Designing a minibinder against NIF3

How does a binder grip a patch of small nonpolar side chains while also accommodating the charges around it? That is the problem posed by this site on NGG1p interacting factor NIF3 from Bacteriovoracales, where helices and loops mix alanine, proline and valine with acidic and basic residues.

The target sequence, which may be one domain of the protein: MVKLVFYIPKNEEKPVLDAIFAAGAGQIGNYINCCFKTEGFGQFMAKVGANPKIGKINELETVVEYRIETICPKSKLDDVLVALRKTHPYEEPAIDVFELYNKI

The starting minibinder, 94 residues long: MTFEELIEKAREEMKEFGEPEATEVFLEFLRSAYEVFLEGKGELDEEFVIKRAKKAAYAAAIFLGLDPSNPKDREIMEKIEELGKKYLLELKNQ

All structures and binding outcomes here are computer predictions, not measurements. Each variant is made from the running best, initially the starting design, and compared with it. Only improvements carry forward. Residues belong to the binder unless marked as the target's.

1. Problem: Tyr58, in helix 3, rests against target Lys86. What would you expect Y58H to do to binding strength? Solution: Weaken it, the prediction says. The variant has no reliable placement on the target. Histidine is smaller and more polar, so it may cover the lysine's hydrocarbon stem less well.

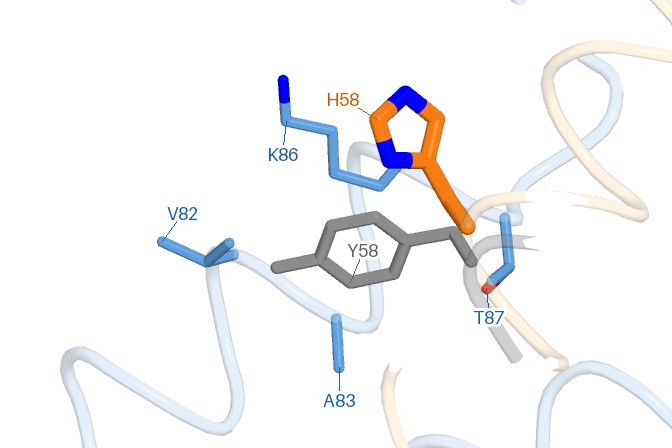
Y58H near target Lys86 and Thr87, with the old side chain gray, the new one orange and target residues blue. The close-ups each come from a single predicted structure, whose polar contacts are dashed; the discussion ignores those that don't recur across predictions.

2. Problem: Phe63, in helix 3, lies against target Asp18 and Ala22. What's the verdict on F63L? Solution: Indifferent, with no real change in predicted binding. Leucine retains only target Ala22, while Val25 shifts from target Pro15 to target Asp18. An aromatic ring seems dispensable here.

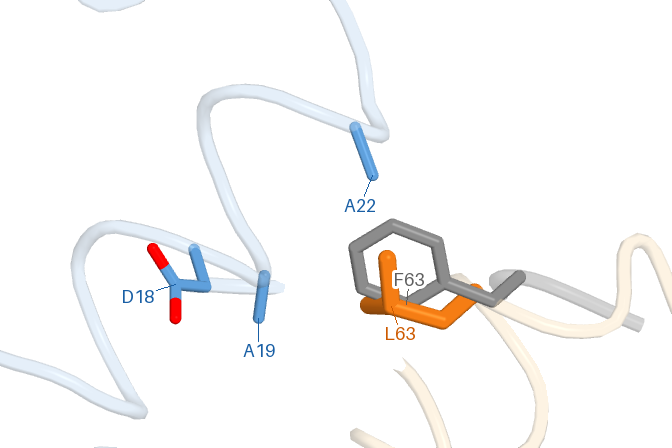
F63L beside target Asp18, Ala19 and Ala22.

3. Problem: In helix 3, Tyr58 meets target Lys86, and Ile62 covers target Ala19 and Ala22. Up, down or flat: where does Y58R+I62D send predicted binding? Solution: Far down. No dependable complex emerges. Arginine may repel the lysine, and aspartate would be costly to bury against alanines, but their effects cannot be separated.

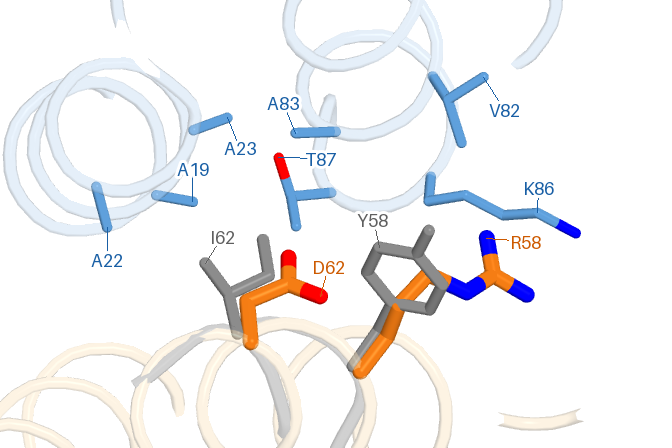
Y58R+I62D laid onto the earlier design's pose, near target Ala19, Ala22 and Lys86.

4. Problem: Phe48, in helix 3, has no lasting contact with the target. What, if anything, should F48D do to binding? Solution: Strengthen it greatly, by prediction, and this variant becomes the running best. Asp48 forms a salt bridge with target Lys53, and Ser32 gains a hydrogen bond to the backbone of target Asn11. Charge pairing probably puts an idle position to use.

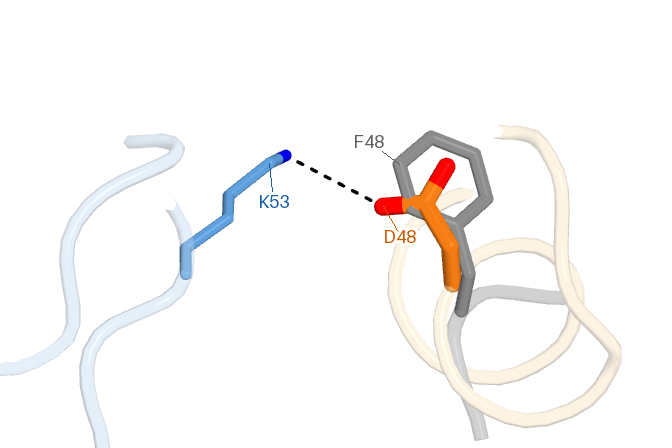
F48D beside target Lys53.

5. Problem: Val25, in helix 2, sits against target Pro15. What's the verdict on V25A? Solution: Unfavorable, with much weaker predicted binding. The binder's placement becomes uncertain. Alanine's lone methyl group probably falls short of the proline ring, leaving a gap.

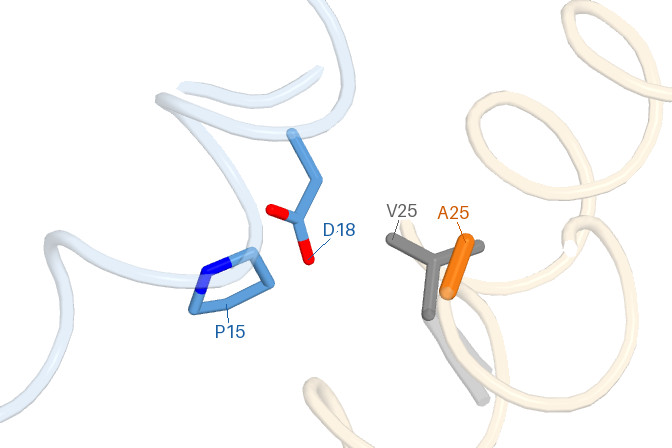
V25A near target Pro15 and Asp18.

6. Problem: Glu28, in helix 2, touches target Lys14 and Pro15 and lies near target Asp18. Does E28G move predicted binding up, down or not at all? Solution: Up, and E28G joins F48D in the running best. Gly28 only grazes target Pro15, while Phe29 gains contact with target Val16. Relief of repulsion between the acidic side chains may outweigh the lost packing.

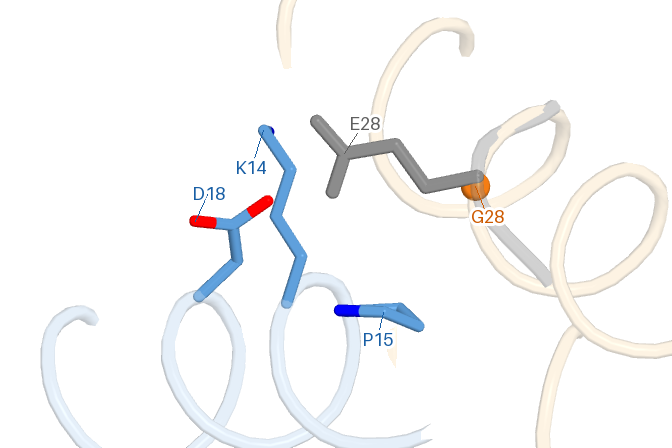
E28G near target Lys14, Pro15 and Asp18.

7. Problem: Ile62 presses on target Ala19 and Ala22. What would you expect of I62T? Solution: Much weaker predicted binding. No convincing bound arrangement is found. Threonine keeps the branched shape but is shorter and carries a hydroxyl, which likely suits these methyl groups poorly.

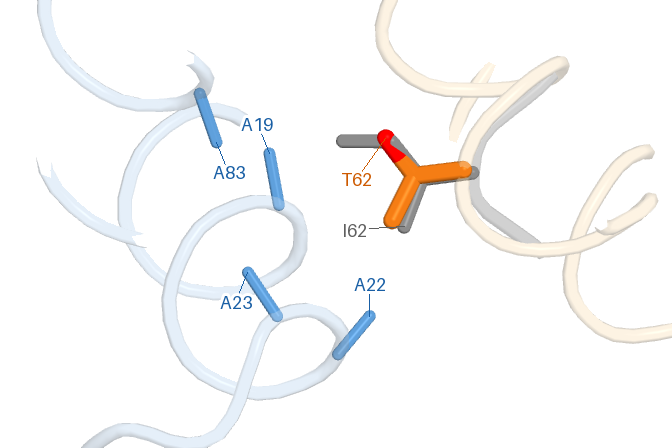
I62T among target Ala19, Ala22, Ala23 and Ala83.

8. Problem: Glu8, in helix 1, makes no persistent target contact. What's the verdict on E8R? Solution: Indifferent, as computed binding stays about the same. Arginine finds no steady partner either, so the charge reversal is presumably too remote to matter.

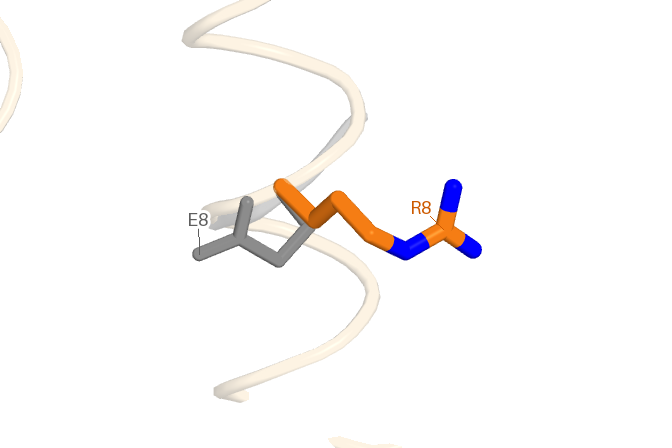
E8R, with no target residue close enough to be drawn.

9. Problem: Phe29, in helix 2, nestles against target Pro15, Val16 and Thr87, and Phe63 meets target Asp18 and Ala22. Is predicted binding up, down or flat with F29Q+F63M? Solution: Sharply down. The complex is too uncertain to give contacts. Polar glutamine in a largely nonpolar spot is a plausible cause, although neither replacement is tested alone.

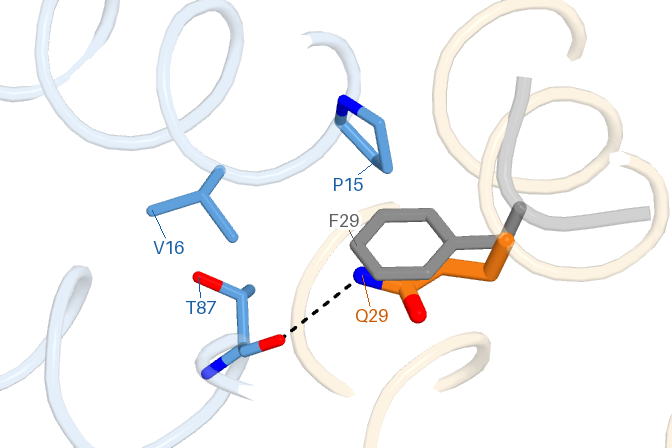
F29Q near target Pro15, Val16 and Thr87.

10. Problem: Phe29 contacts target Pro15, Val16 and Thr87. What should F29Y, which adds a hydroxyl, do to binding? Solution: Weaken it greatly, according to the prediction. Tyr29 keeps target Pro15 and hydrogen-bonds to the backbone of target Thr87, but loses its packing against target Val16 and Thr87. Elsewhere, Lys55 reaches target Pro89 and Ile62 reaches target Ala83. Accommodating the hydroxyl may unseat the ring, at a cost the new contacts do not repay.

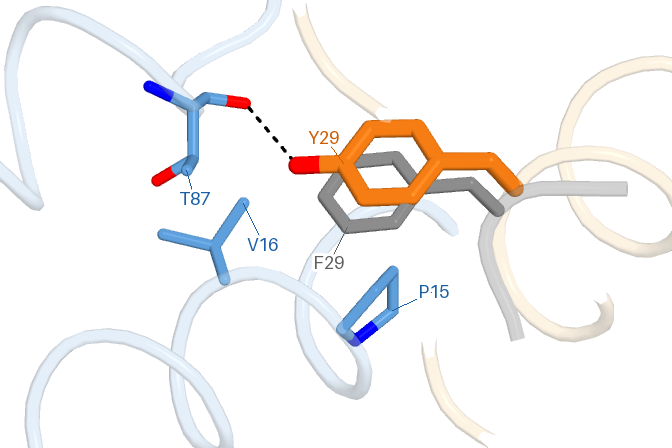
F29Y near target Pro15, Val16 and Thr87.

11. Problem: Phe63 leans on target Asp18 and Ala22. What's the verdict on F63Y? Solution: Indifferent, with predicted binding essentially unchanged, so phenylalanine stays. Tyrosine keeps those partners and hydrogen-bonds to the backbone of target Asp18. Ile62 also meets target Ala83, while Arg52 comes near the like charge of target Lys53. The new hydrogen bond may merely replace one with water.

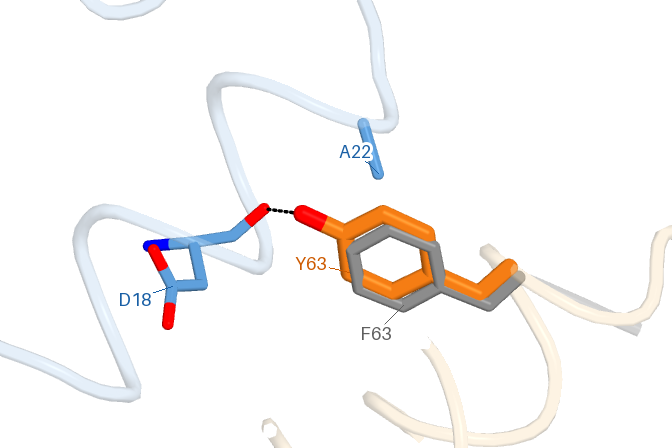
F63Y beside target Asp18 and Ala22.

12. Problem: Val36, in helix 2, touches target Glu12, and Phe63 covers target Asp18 and Ala22. Up, down or flat: how does V36Q+F63N affect predicted binding? Solution: Down, by a wide margin. The variant cannot be placed with confidence. Exchanging nonpolar side chains for amides probably removes useful packing, but either replacement, or both, could be responsible.

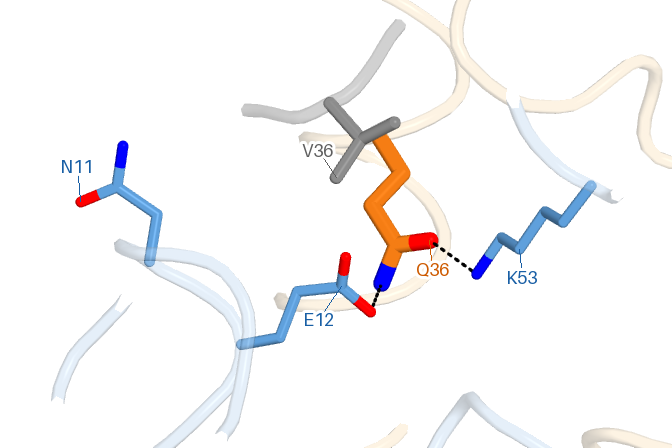
V36Q near target Asn11, Glu12 and Lys53.

13. Problem: Glu35, in helix 2, lies against target Asn11, while Ala61, in helix 3, has no regular target partner. What would you expect of E35L+A61S? Solution: Stronger predicted binding, and both replacements enter the running best. Leu35 still meets target Asn11, and Ser61 makes no steady target contact. The contacts do not explain the gain or show which replacement earns it.

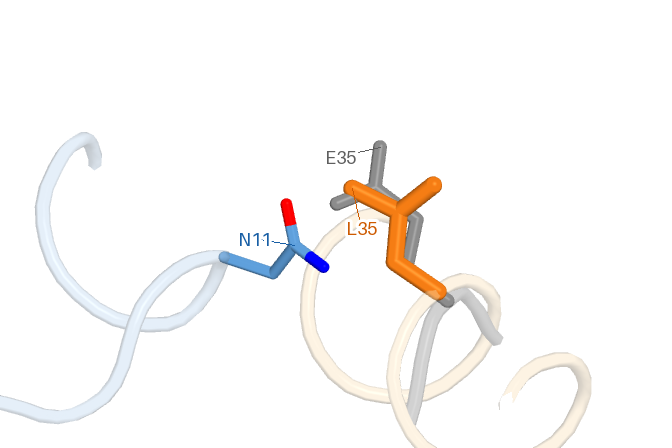
E35L beside target Asn11.

14. Problem: Ile62 fits against target Ala19 and Ala22. What's the verdict on I62W? Solution: Unfavorable, with far weaker modelled binding. No trustworthy binding geometry results. Tryptophan is probably too bulky, and together with I62T this suggests that both size and nonpolar character matter here.

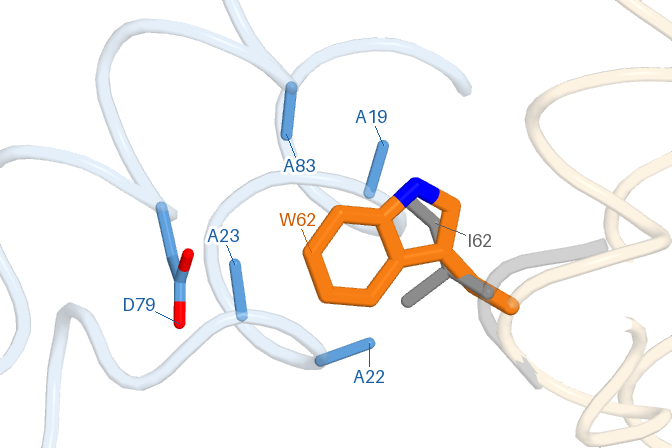
I62W near target Ala19, Ala22, Ala23, Asp79 and Ala83.

15. Problem: Arg52, in helix 3, forms a salt bridge with target Glu12. Is predicted binding up, down or flat after R52F? Solution: Steeply down. Phenylalanine only brushes target Glu12, and Ser32 and Glu39 lose their hydrogen bonds to target Asn11. Glu47 gains a salt bridge with target Lys53 and Tyr58 touches target Ala83, apparently without compensating. The original charge pair may steady the neighboring polar contacts.

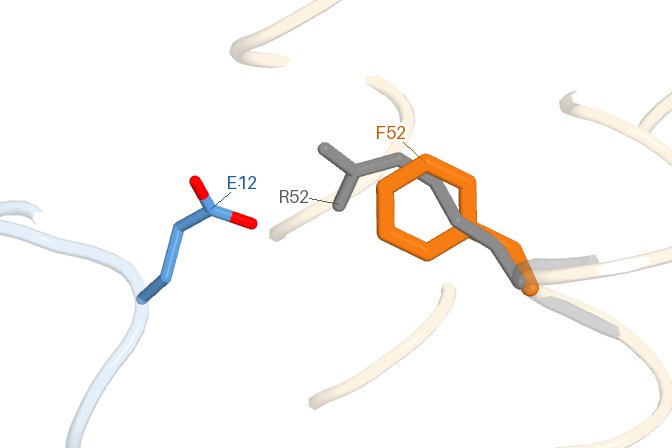
R52F beside target Glu12.

16. Problem: Leu35, in helix 2, rests on target Asn11. What, if anything, would you expect L35H to do to binding? Solution: Next to nothing, by prediction, so leucine stays. Histidine lies against the same asparagine, which suggests that this position does not need a strictly nonpolar side chain.

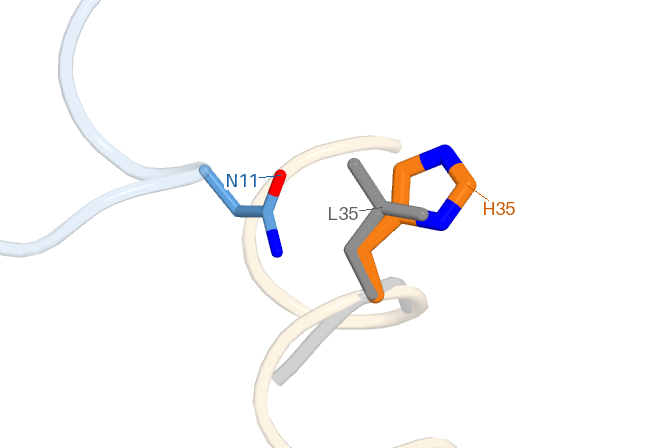
L35H beside target Asn11.

The overall best is variant 13, which carries E28G+E35L+F48D+A61S. It is predicted to bind far better than the starting design, and its interface is modelled with confidence.

Its sequence: MTFEELIEKAREEMKEFGEPEATEVFLGFLRSAYLVFLEGKGELDEEDVIKRAKKAAYAASIFLGLDPSNPKDREIMEKIEELGKKYLLELKNQ

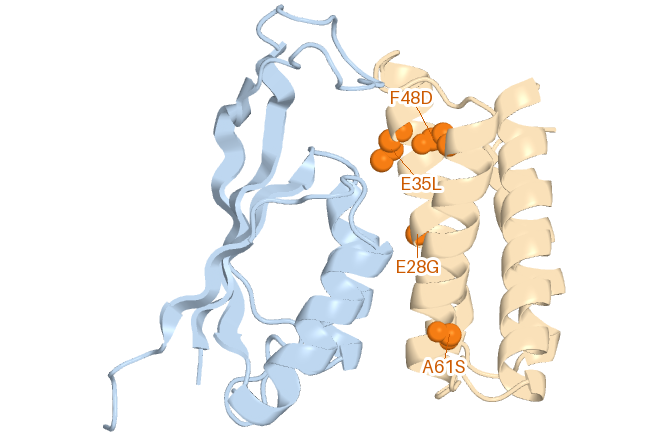
The whole final complex, with the target pale blue, the binder pale orange and the side chains that differ from the start as orange spheres.

The predictions favor a closely fitted nonpolar center, presented by binder helices 2 and 3. Val25 covers target Pro15 and Asp18, Phe29 sits against target Pro15, Val16 and Thr87, and Ile62 meets target Ala19 and Ala22. Tyrosine is preferred to histidine at position 58, against target Lys86. Position 63 is more forgiving, accepting phenylalanine, leucine or tyrosine beside target Ala22.

Around that center, the predictions favor complementary charges: an acid at position 48 for target Lys53, and arginine at 52 for target Glu12. The Asp48 salt bridge appears when the replacement is made but is not among the final design's contacts, so its role is less certain. Ser32 and Glu39 hydrogen-bond to target Asn11, where leucine and histidine serve about equally at position 35. Lys51 pairs with target Glu91 and Lys55 hydrogen-bonds to the backbone of target His88, although neither lysine is varied.

The predictions argue against shrinking Val25, adding a hydroxyl to Phe29, putting a polar or very bulky side chain at position 62, trading Arg52 for a nonpolar ring, or leaving glutamate at position 28 beside target Asp18.